The target was the 14 kDa phosphohistidine phosphatase.

Target sequence: MCTQTRAAALMANIPLADIDPSGVFKYVLIRVHSREEGDESEVDIVRGYGWAEYHADIYDKVSEELEKGGHLDCECIGGGRIKHDAQAKKIHVYGYSMGFGRANHAVATEKLQARYPDYEVTWANEGY

Starting nanobody (both chains numbered sequentially): QLQLVESGGGLVQPGGSLRLSCEASGFTVSSFENGWYRQAPGKQRELVAFITRRGSTNYADSVKGRFTISRDNAKNTVYLQMNSLRPEDTAIYYCATYIPLADGNAPSIAYWGKGTPVTVSS

Computed backbone of the complex, before any changes:
């Protein structure tokens, strides 16, 4: 039986999507991967919050928390915006980050659809 | 009034190095995100490097390992150290600062310098 690495065990407990409950806000797609030699475990996660002035504010806060303990590394693999209309049960993913570039919105949408299975989740590469 | 002034461009041989400087006035560079962009003839302007308010950096794949963005807050200046230059790096290089609007739904305003030309040629 193969034993799961500490990094892989930590990754299993990271929510794949966490966003504000409503509104229009910036989001980033973050790649989390193992620092452990020979461990190629990785996962992409969605984080979006209205308090952020820049996409980097989200990335810096999330990556700092995840990288504590020294088992995980993070990379921002793009950003954009999310419109979360909780009343209509609609989420729209669009735009880009000026500093990190456009995230793969299809990947973000997949994770958001899993988190909100009763929602209409759509995406577009246009917009800011 | 807000200004960004680039300097340090010029003609250099392949494999050479240049250090670009971007001096800001009218605002503090460390309060905002800063970036270097470039535009080659016939191409769209592309991001080369950026630095966050906390000092984290990101680079275009084409320049990773060769270029380094940094800033000197005492001089209110952002730098781009360009090493191992290639002919493909030939472009006008622009410094930019991103200032968020009070309306969080509106895009940040990018302030640009006038650019400094870099030519990499045998």
């Amino acid at each position: 039986m193969c034993t799961q690495t500490r990094a892989a065990a930590l990754m299993a407990n990271i929510p794949l999507a966490d966003i504000d409950p409503s509104g229009v806000f910036k989001y980033v797609l973050i790649r989390v991967h193992s620092r452990e030699e020979g461990d190629e475990s990785e996962v992409d996660i969605v984080r979006g919050y209205g308090w952020a002035e820049y996409h980097a504010d989200i990335y810096d806060k999330v990556s700092e928390e995840l990288e504590k303990g020294g088992h995980l590394d993070c990379e921002c693999i793009g950003g954009g915006r999310i419109k979360h209309d909780a009343q209509a049960k609609k989420i729209h993913v669009y735009g880009y980050s000026m500093g990190f570039g456009r995230a793969n919105h299809a990947v973000a949408t997949e994770k958001l659809q899993a988190r909100y299975p009763d929602y209409e989740v759509t995406w577009a590469n246009e917009g800011y | 009034q807000l200004q960004l002034v680039e300097s340090g461009g010029g003609l250099v041989q392949p494999g050479g190095s240049l250090r670009l400087s971007c001096e800001a006035s009218g605002f503090t560079v460390s309060s905002f995100e800063n970036g270097w962009y470039r535009q080659a003839p016939g191409k769209q302007r592309e991001l080369v490097a950026f630095i966050t308010r906390r000092g984290s950096t990101n680079y275009a794949d084409s320049v990773k390992g060769r270029f380094t963005i940094s800033r000197d807050n005492a001089k209110n200046t952002v730098y781009l150290q360009m090493n191992s230059l290639r002919p493909e790096d030939t472009a006008i290089y622009y410094c930019a600062t991103y200032i968020p609007l009070a309306d969080g739904n509106a895009p940040s305003i990018a302030y640009w310098g006038k650019g400094t030309p870099v030519t990499v040629s045998s």

All structures and binding effects described here were predicted by a model, and experiments might show something different.

The first candidate, Arg54Pro/Asn105Tyr, ranked worse than the starting nanobody, which remained the baseline. Neither design could be placed reliably on the target, so contacts did not explain the result, and the effects of the CDR2 proline and the CDR3 tyrosine could not be separated.

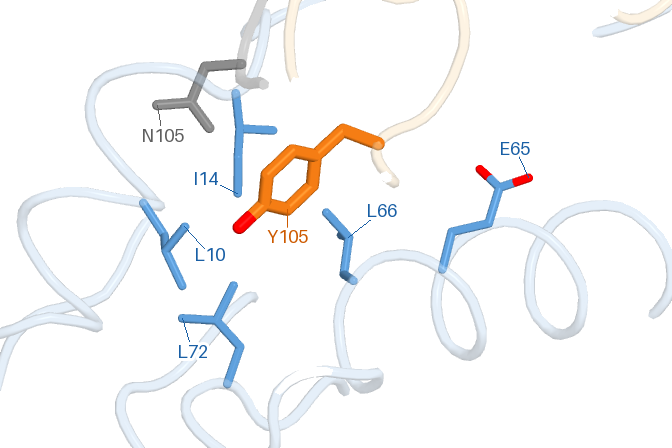
Asn105Tyr, with the old binder laid onto the new pose, showing the old side chain in gray, the new one in orange and target Leu10, Ile14, Glu65, Leu66 and Leu72 in blue. These views use one predicted model apiece and draw its polar contacts as dashes; the text goes by what most predictions agree on, which may be fewer bonds.

Phe50Ile, in CDR2, was predicted to diminish binding. It exchanged a flat aromatic ring for a smaller, branched side chain, but the binding geometry was uncertain both before and after.

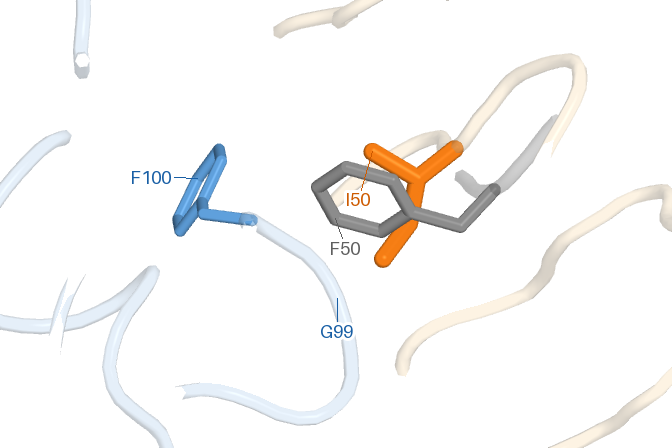
Phe50Ile beside target Gly99 and Phe100.

Tyr98Ala, in CDR3, ranked about level with the baseline and was not kept. Unlike the baseline, this candidate had definable contacts: binder Ala98 made a backbone hydrogen bond to target Tyr54 and lay against target Met98. Neither contact required an aromatic ring at this binder position.

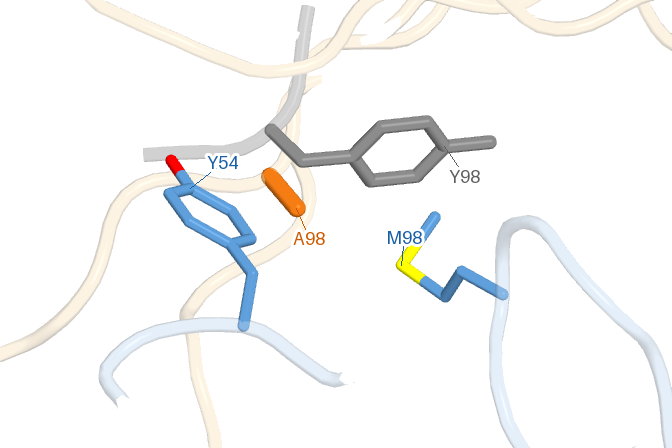
Tyr98Ala with target Tyr54 and Met98.

With Thr52Trp in CDR2, the modelled interaction got weaker. The bulky indole may have been hard to accommodate in place of a small threonine, although neither design had a dependable pose to confirm this.

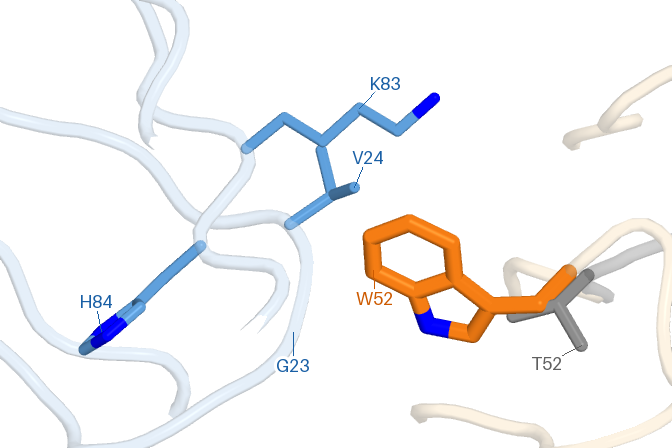
Thr52Trp, with the old binder laid onto the new pose, near target Gly23, Val24, Lys83 and His84.

Phe32Glu ranked worse. It put a negative charge in place of a hydrophobic ring in CDR1, but with the binder's placement still unresolved, the loss could not be traced to any contact.

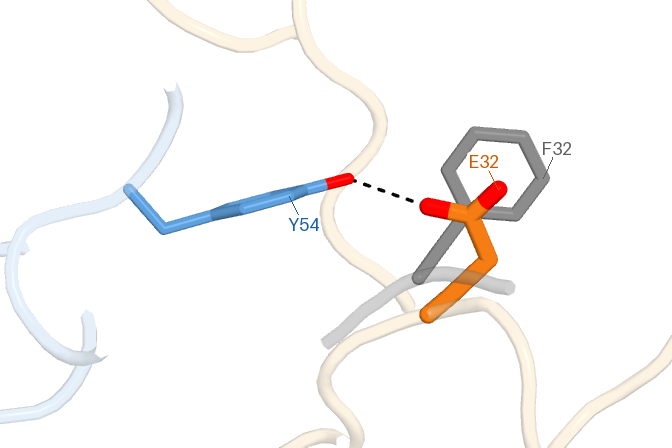
Phe32Glu shown with target Tyr54.

Arg54His left the ranking essentially unchanged and was set aside. The CDR2 histidine only grazed target Asp60, and the baseline offered no trustworthy arginine contacts for comparison.

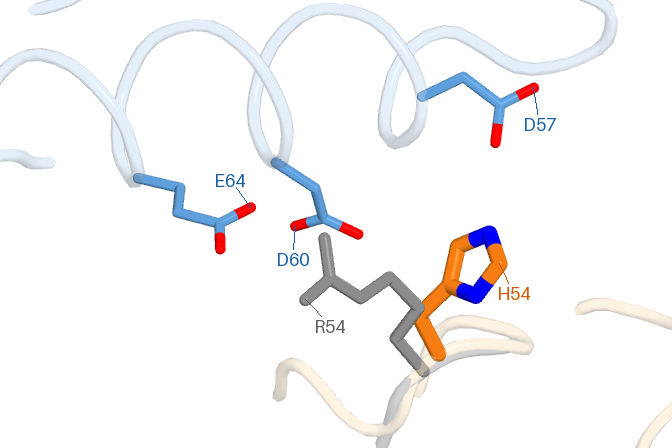
Arg54His alongside target Asp57, Asp60 and Glu64.

Ser108Asn, in CDR3, was predicted to boost binding and became the baseline. The previously unsettled binder now took a defined position, with its Asn108 lightly touching target Lys26, Tyr54, Met98 and Tyr128. Asparagine reaches farther than serine, and its amide can both donate and accept hydrogen bonds, which may have suited this partly polar site. Such faint contacts explained the gain only in part.

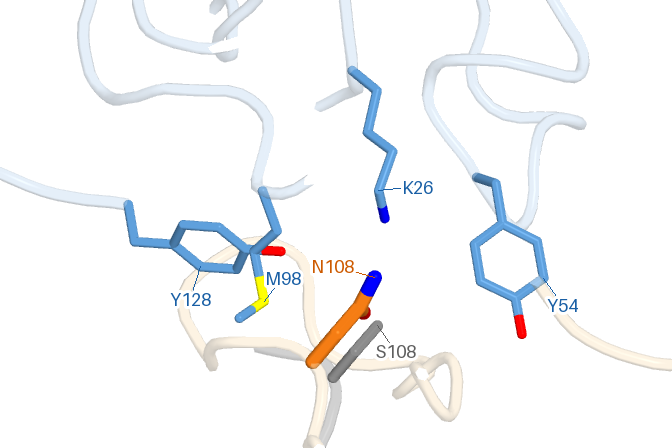
Ser108Asn among target Lys26, Tyr54, Met98 and Tyr128.

Thr52Arg ranked far worse than the new baseline. Binder Thr52 had rested against Ala56 in a target helix, and with arginine there the model could no longer place the binder reliably. Together with the tryptophan result, this suggested that the position had little room for a large side chain, whether charged or aromatic.

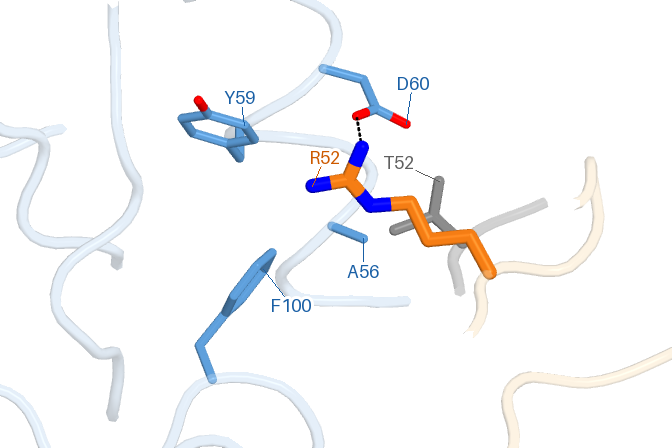
Thr52Arg with target Ala56, Tyr59, Asp60 and Phe100.

Ala110Gln, in CDR3, made no appreciable difference to predicted binding and was not carried forward. The alanine had no consistent contact with the target, whereas the longer glutamine reached target Met98. An added contact was not in itself enough to improve the design.

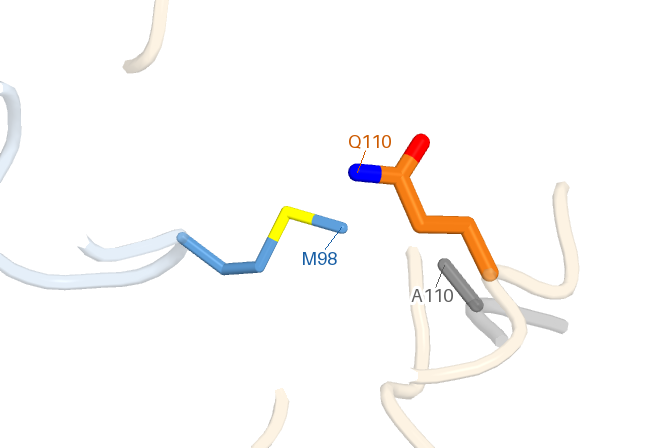
Ala110Gln next to target Met98.

The modelled interaction got stronger with Tyr98Ile/Asn105Ser, and both CDR3 substitutions entered the baseline. Binder Ile98 kept the tyrosine's backbone hydrogen bond to target Tyr54 and its packing against target Met98, and it now packed against Tyr54 as well. Binder Asn105 had brushed target Val24 and Arg81, while the serine brushed only Val24.

Elsewhere, the binder's framework residues Tyr37 and Trp112 came into contact with target Met98, and binder Arg54 lost its packing against target Asp60. The compact isoleucine may have let hydrophobic side chains close around the methionine, but neither substitution was tried alone, so the credit belonged to the pair.

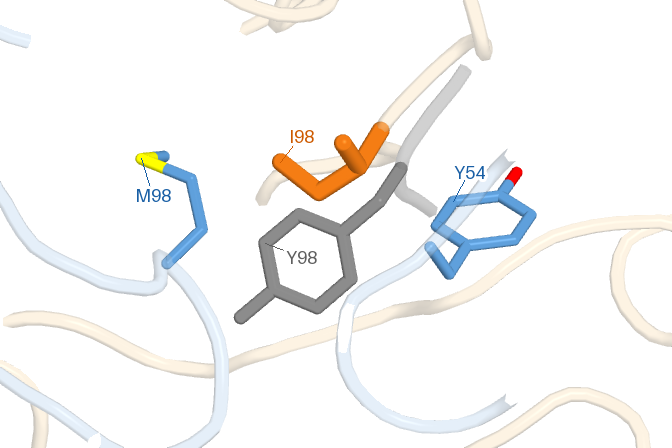
Tyr98Ile with target Tyr54 and Met98.

Pro100Val was predicted to diminish binding sharply. The CDR3 proline had sat against target Glu53 and Tyr54, and the valine candidate had no well-defined binding mode. Valine is similar in size and also nonpolar, so the proline's ring shape or its restraint on the backbone probably mattered.

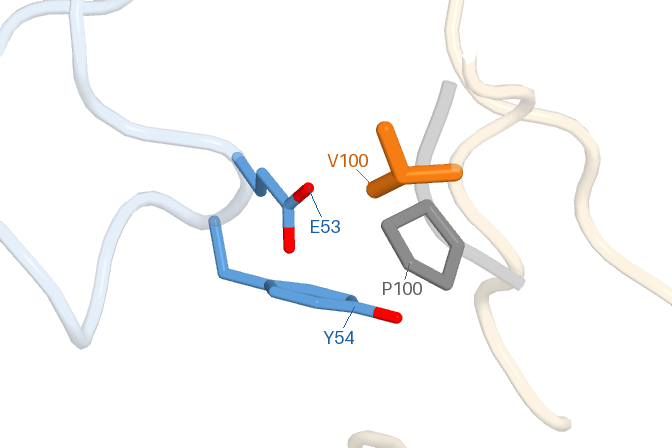
Pro100Val beside target Glu53 and Tyr54.

Glu33Asp, in CDR1, made the modelled interaction much weaker. Binder Glu33 had lain against target Tyr54, and with aspartate the arrangement of the complex became uncertain. The charge was the same and the side chain just one methylene shorter, which pointed to reach and packing as the glutamate's likely contribution.

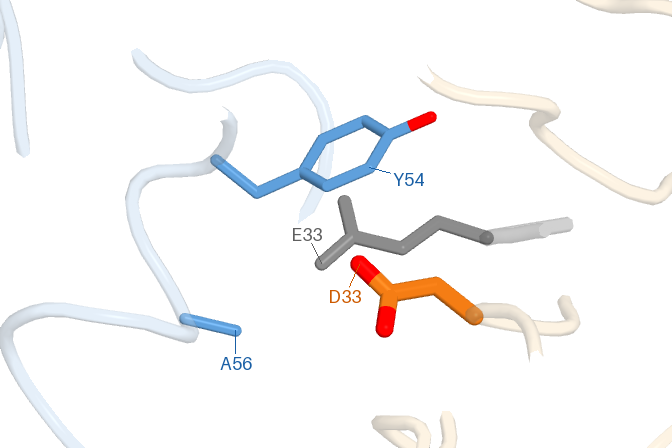
Glu33Asp near target Tyr54 and Ala56.

Phe50Ile, tried again on the current baseline, ranked far worse. Here binder Phe50 had a defined contact with target Gly99, while the isoleucine candidate could not be positioned with confidence. Glycine leaves the backbone exposed, and a flat ring plausibly covered that surface better than a branched side chain could.

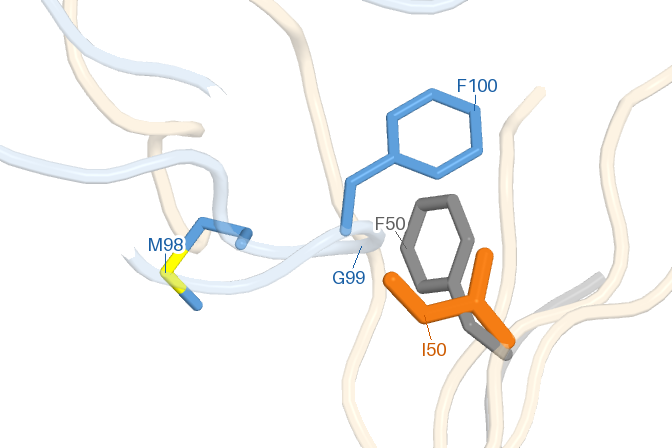
Phe50Ile, with the variant laid onto the earlier design's pose, beside target Met98, Gly99 and Phe100.

Glu33Ser/Asp103Glu was predicted to diminish binding. Binder Ser33 still touched target Tyr54 and added a backbone hydrogen bond to it, while position 103 in CDR3 made no lasting target contact with either side chain. However, the salt bridge between binder Arg54 and target Asp60 disappeared. That loss may have outweighed the new hydrogen bond, though it could not be assigned to either substitution.

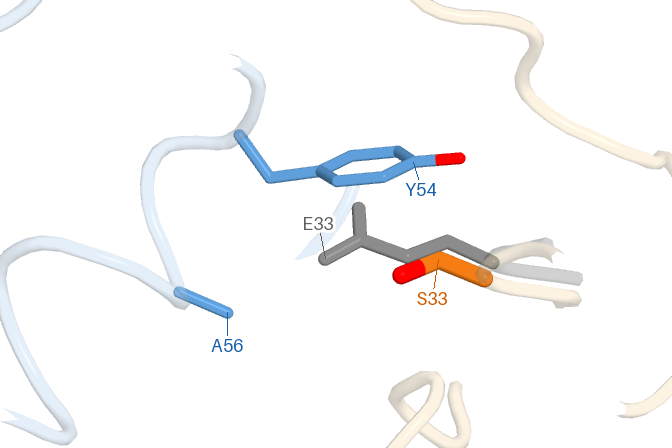
Glu33Ser with target Tyr54 and Ala56.

Ala106Leu, in CDR3, ranked better and was carried forward. Alanine and leucine both made a backbone hydrogen bond to Arg81 in a target strand, so the contacts did not account for the gain. The larger side chain may have influenced the shape of the loop.

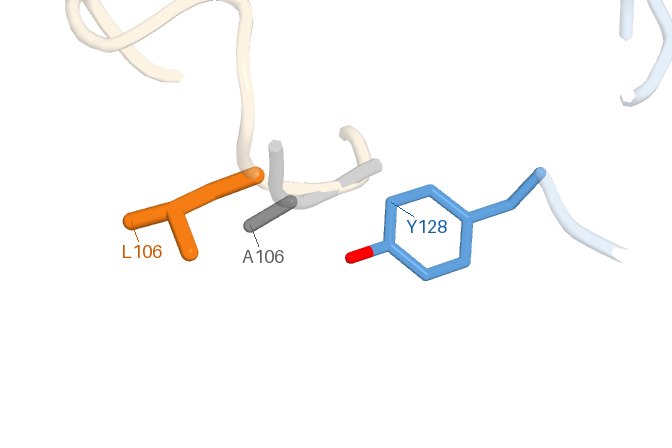
Ala106Leu shown with target Tyr128.

Ser31Lys, in CDR1, was predicted to boost binding and joined the baseline. Like the serine, the lysine made only glancing contact with target Tyr54, leaving no direct explanation. Longer-range attraction to acidic target residues such as Glu53 and Asp57 was one possibility.

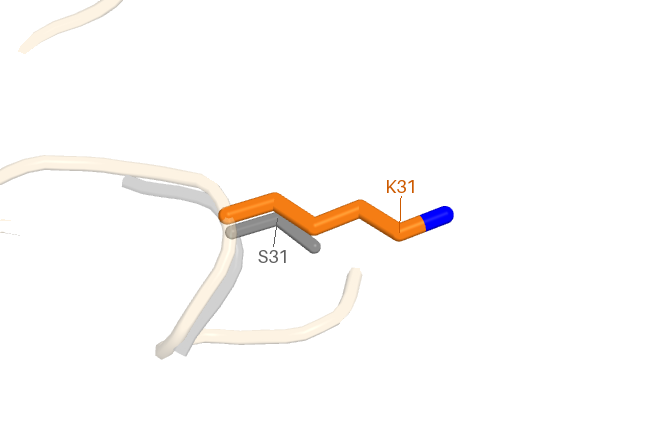
Ser31Lys, with no target residue close enough to be drawn.

With Ser105Val/Ala110Met, the modelled interaction got far weaker. In this baseline, binder Ser105 made a backbone hydrogen bond to target Arg81, which valine gave up for packing against target Val24. Binder Met110 pressed against target Met98, which the alanine had only skimmed.

The changes spread beyond these CDR3 positions. Binder Phe50 gained contact with target Phe100, and binder Gly104 formed a backbone hydrogen bond to target Arg81. Meanwhile, binder Tyr37 and Phe50 both came away from target Met98, and binder Arg54 lost its salt bridge to target Asp60. The pair appeared to gain local hydrophobic contact at the cost of shifting the wider interface.

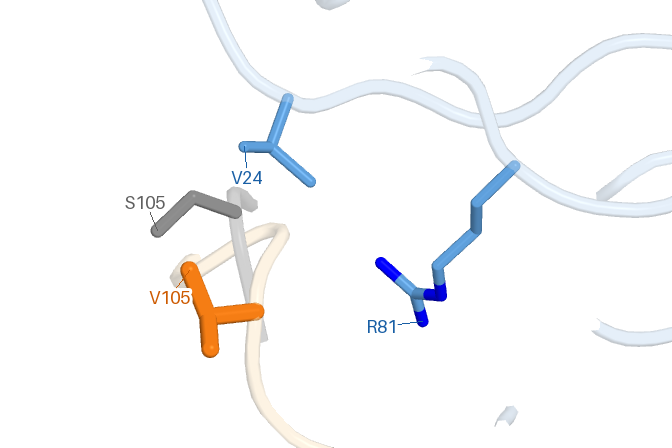
Ser105Val with target Val24 and Arg81.

Pro107Gln ranked far worse. The glutamine preserved the CDR3 proline's packing against target Tyr128 and added a hydrogen bond to it. Binder Leu106 also gained a backbone hydrogen bond to target Lys26, and binder Phe50 met target Phe100. Against that, binder Asn108 lost its backbone hydrogen bond to target Tyr128, and binder Tyr37 and Phe50 again parted from target Met98. The proline probably held the loop in a shape that allowed those contacts to form together.

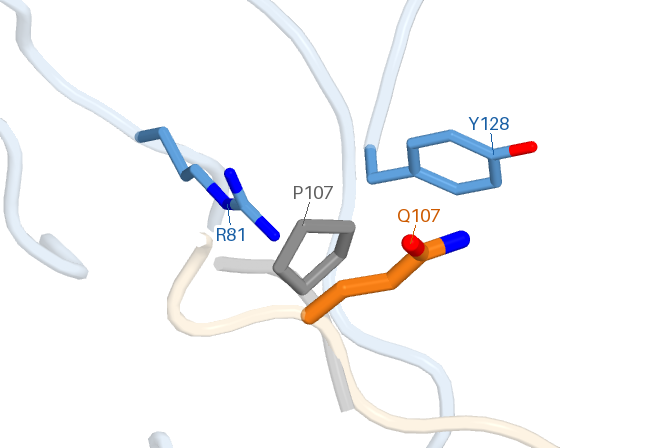
Pro107Gln beside target Arg81 and Tyr128.

The best design overall carried Ser31Lys/Tyr98Ile/Asn105Ser/Ala106Leu/Ser108Asn. It ranked far better than the starting nanobody, and its interface was predicted with confidence.

Final sequence: QLQLVESGGGLVQPGGSLRLSCEASGFTVSKFENGWYRQAPGKQRELVAFITRRGSTNYADSVKGRFTISRDNAKNTVYLQMNSLRPEDTAIYYCATIIPLADGSLPNIAYWGKGTPVTVSS

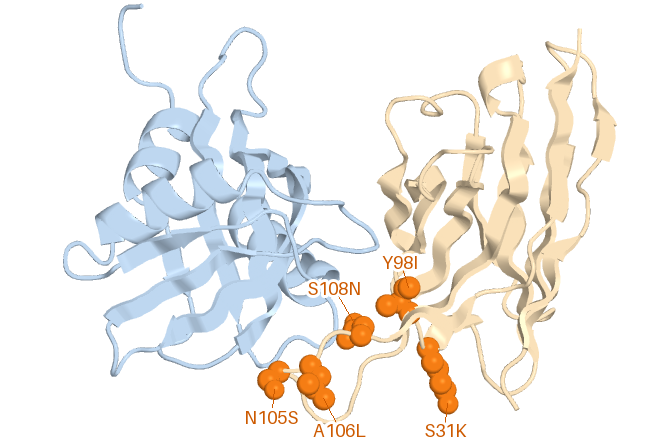
The whole final complex, with the target in pale blue, the binder in pale orange and the side chains that differ from the start as orange spheres.

The predictions favored a binder that enclosed the target's loop residues Tyr54 and Met98. Binder Ile98, a medium-sized hydrophobic residue, touched both. The binder's aromatic Tyr37, Phe50 and Trp112 surrounded Met98, with Tyr37 also hydrogen bonding to its backbone. Target Gly99 was covered by binder Leu47 and Phe50 and hydrogen bonded to binder Asn58. Against target Tyr54, the preferred binder residues were a full-length glutamate at 33 and a proline at 100.

Along the target's acidic helix, the favored arrangement placed the binder's small Thr52 against Ala56, followed by long, positively charged side chains. Binder Arg53 formed salt bridges with target Glu53 and Asp57, and binder Arg54 with target Asp60 and Glu64, although histidine at 54 had been neutral in the starting design. In CDR3, Ser105 made a backbone hydrogen bond to target Arg81, Pro107 lay against target Tyr128, and the polar Asn108 linked target Lys26, Glu53 and Tyr128 through side-chain and backbone hydrogen bonds. Binder Lys31 and Leu106 were also favored, without a clear basis in contacts.

The predictions argued against bulk at binder position 52, shortening Glu33, removing the ring of Phe32 or Phe50, and replacing Pro100 or Pro107. They also disfavored candidates that gained new contacts while loosening the aromatic packing around target Met98 or breaking the salt bridge to target Asp60.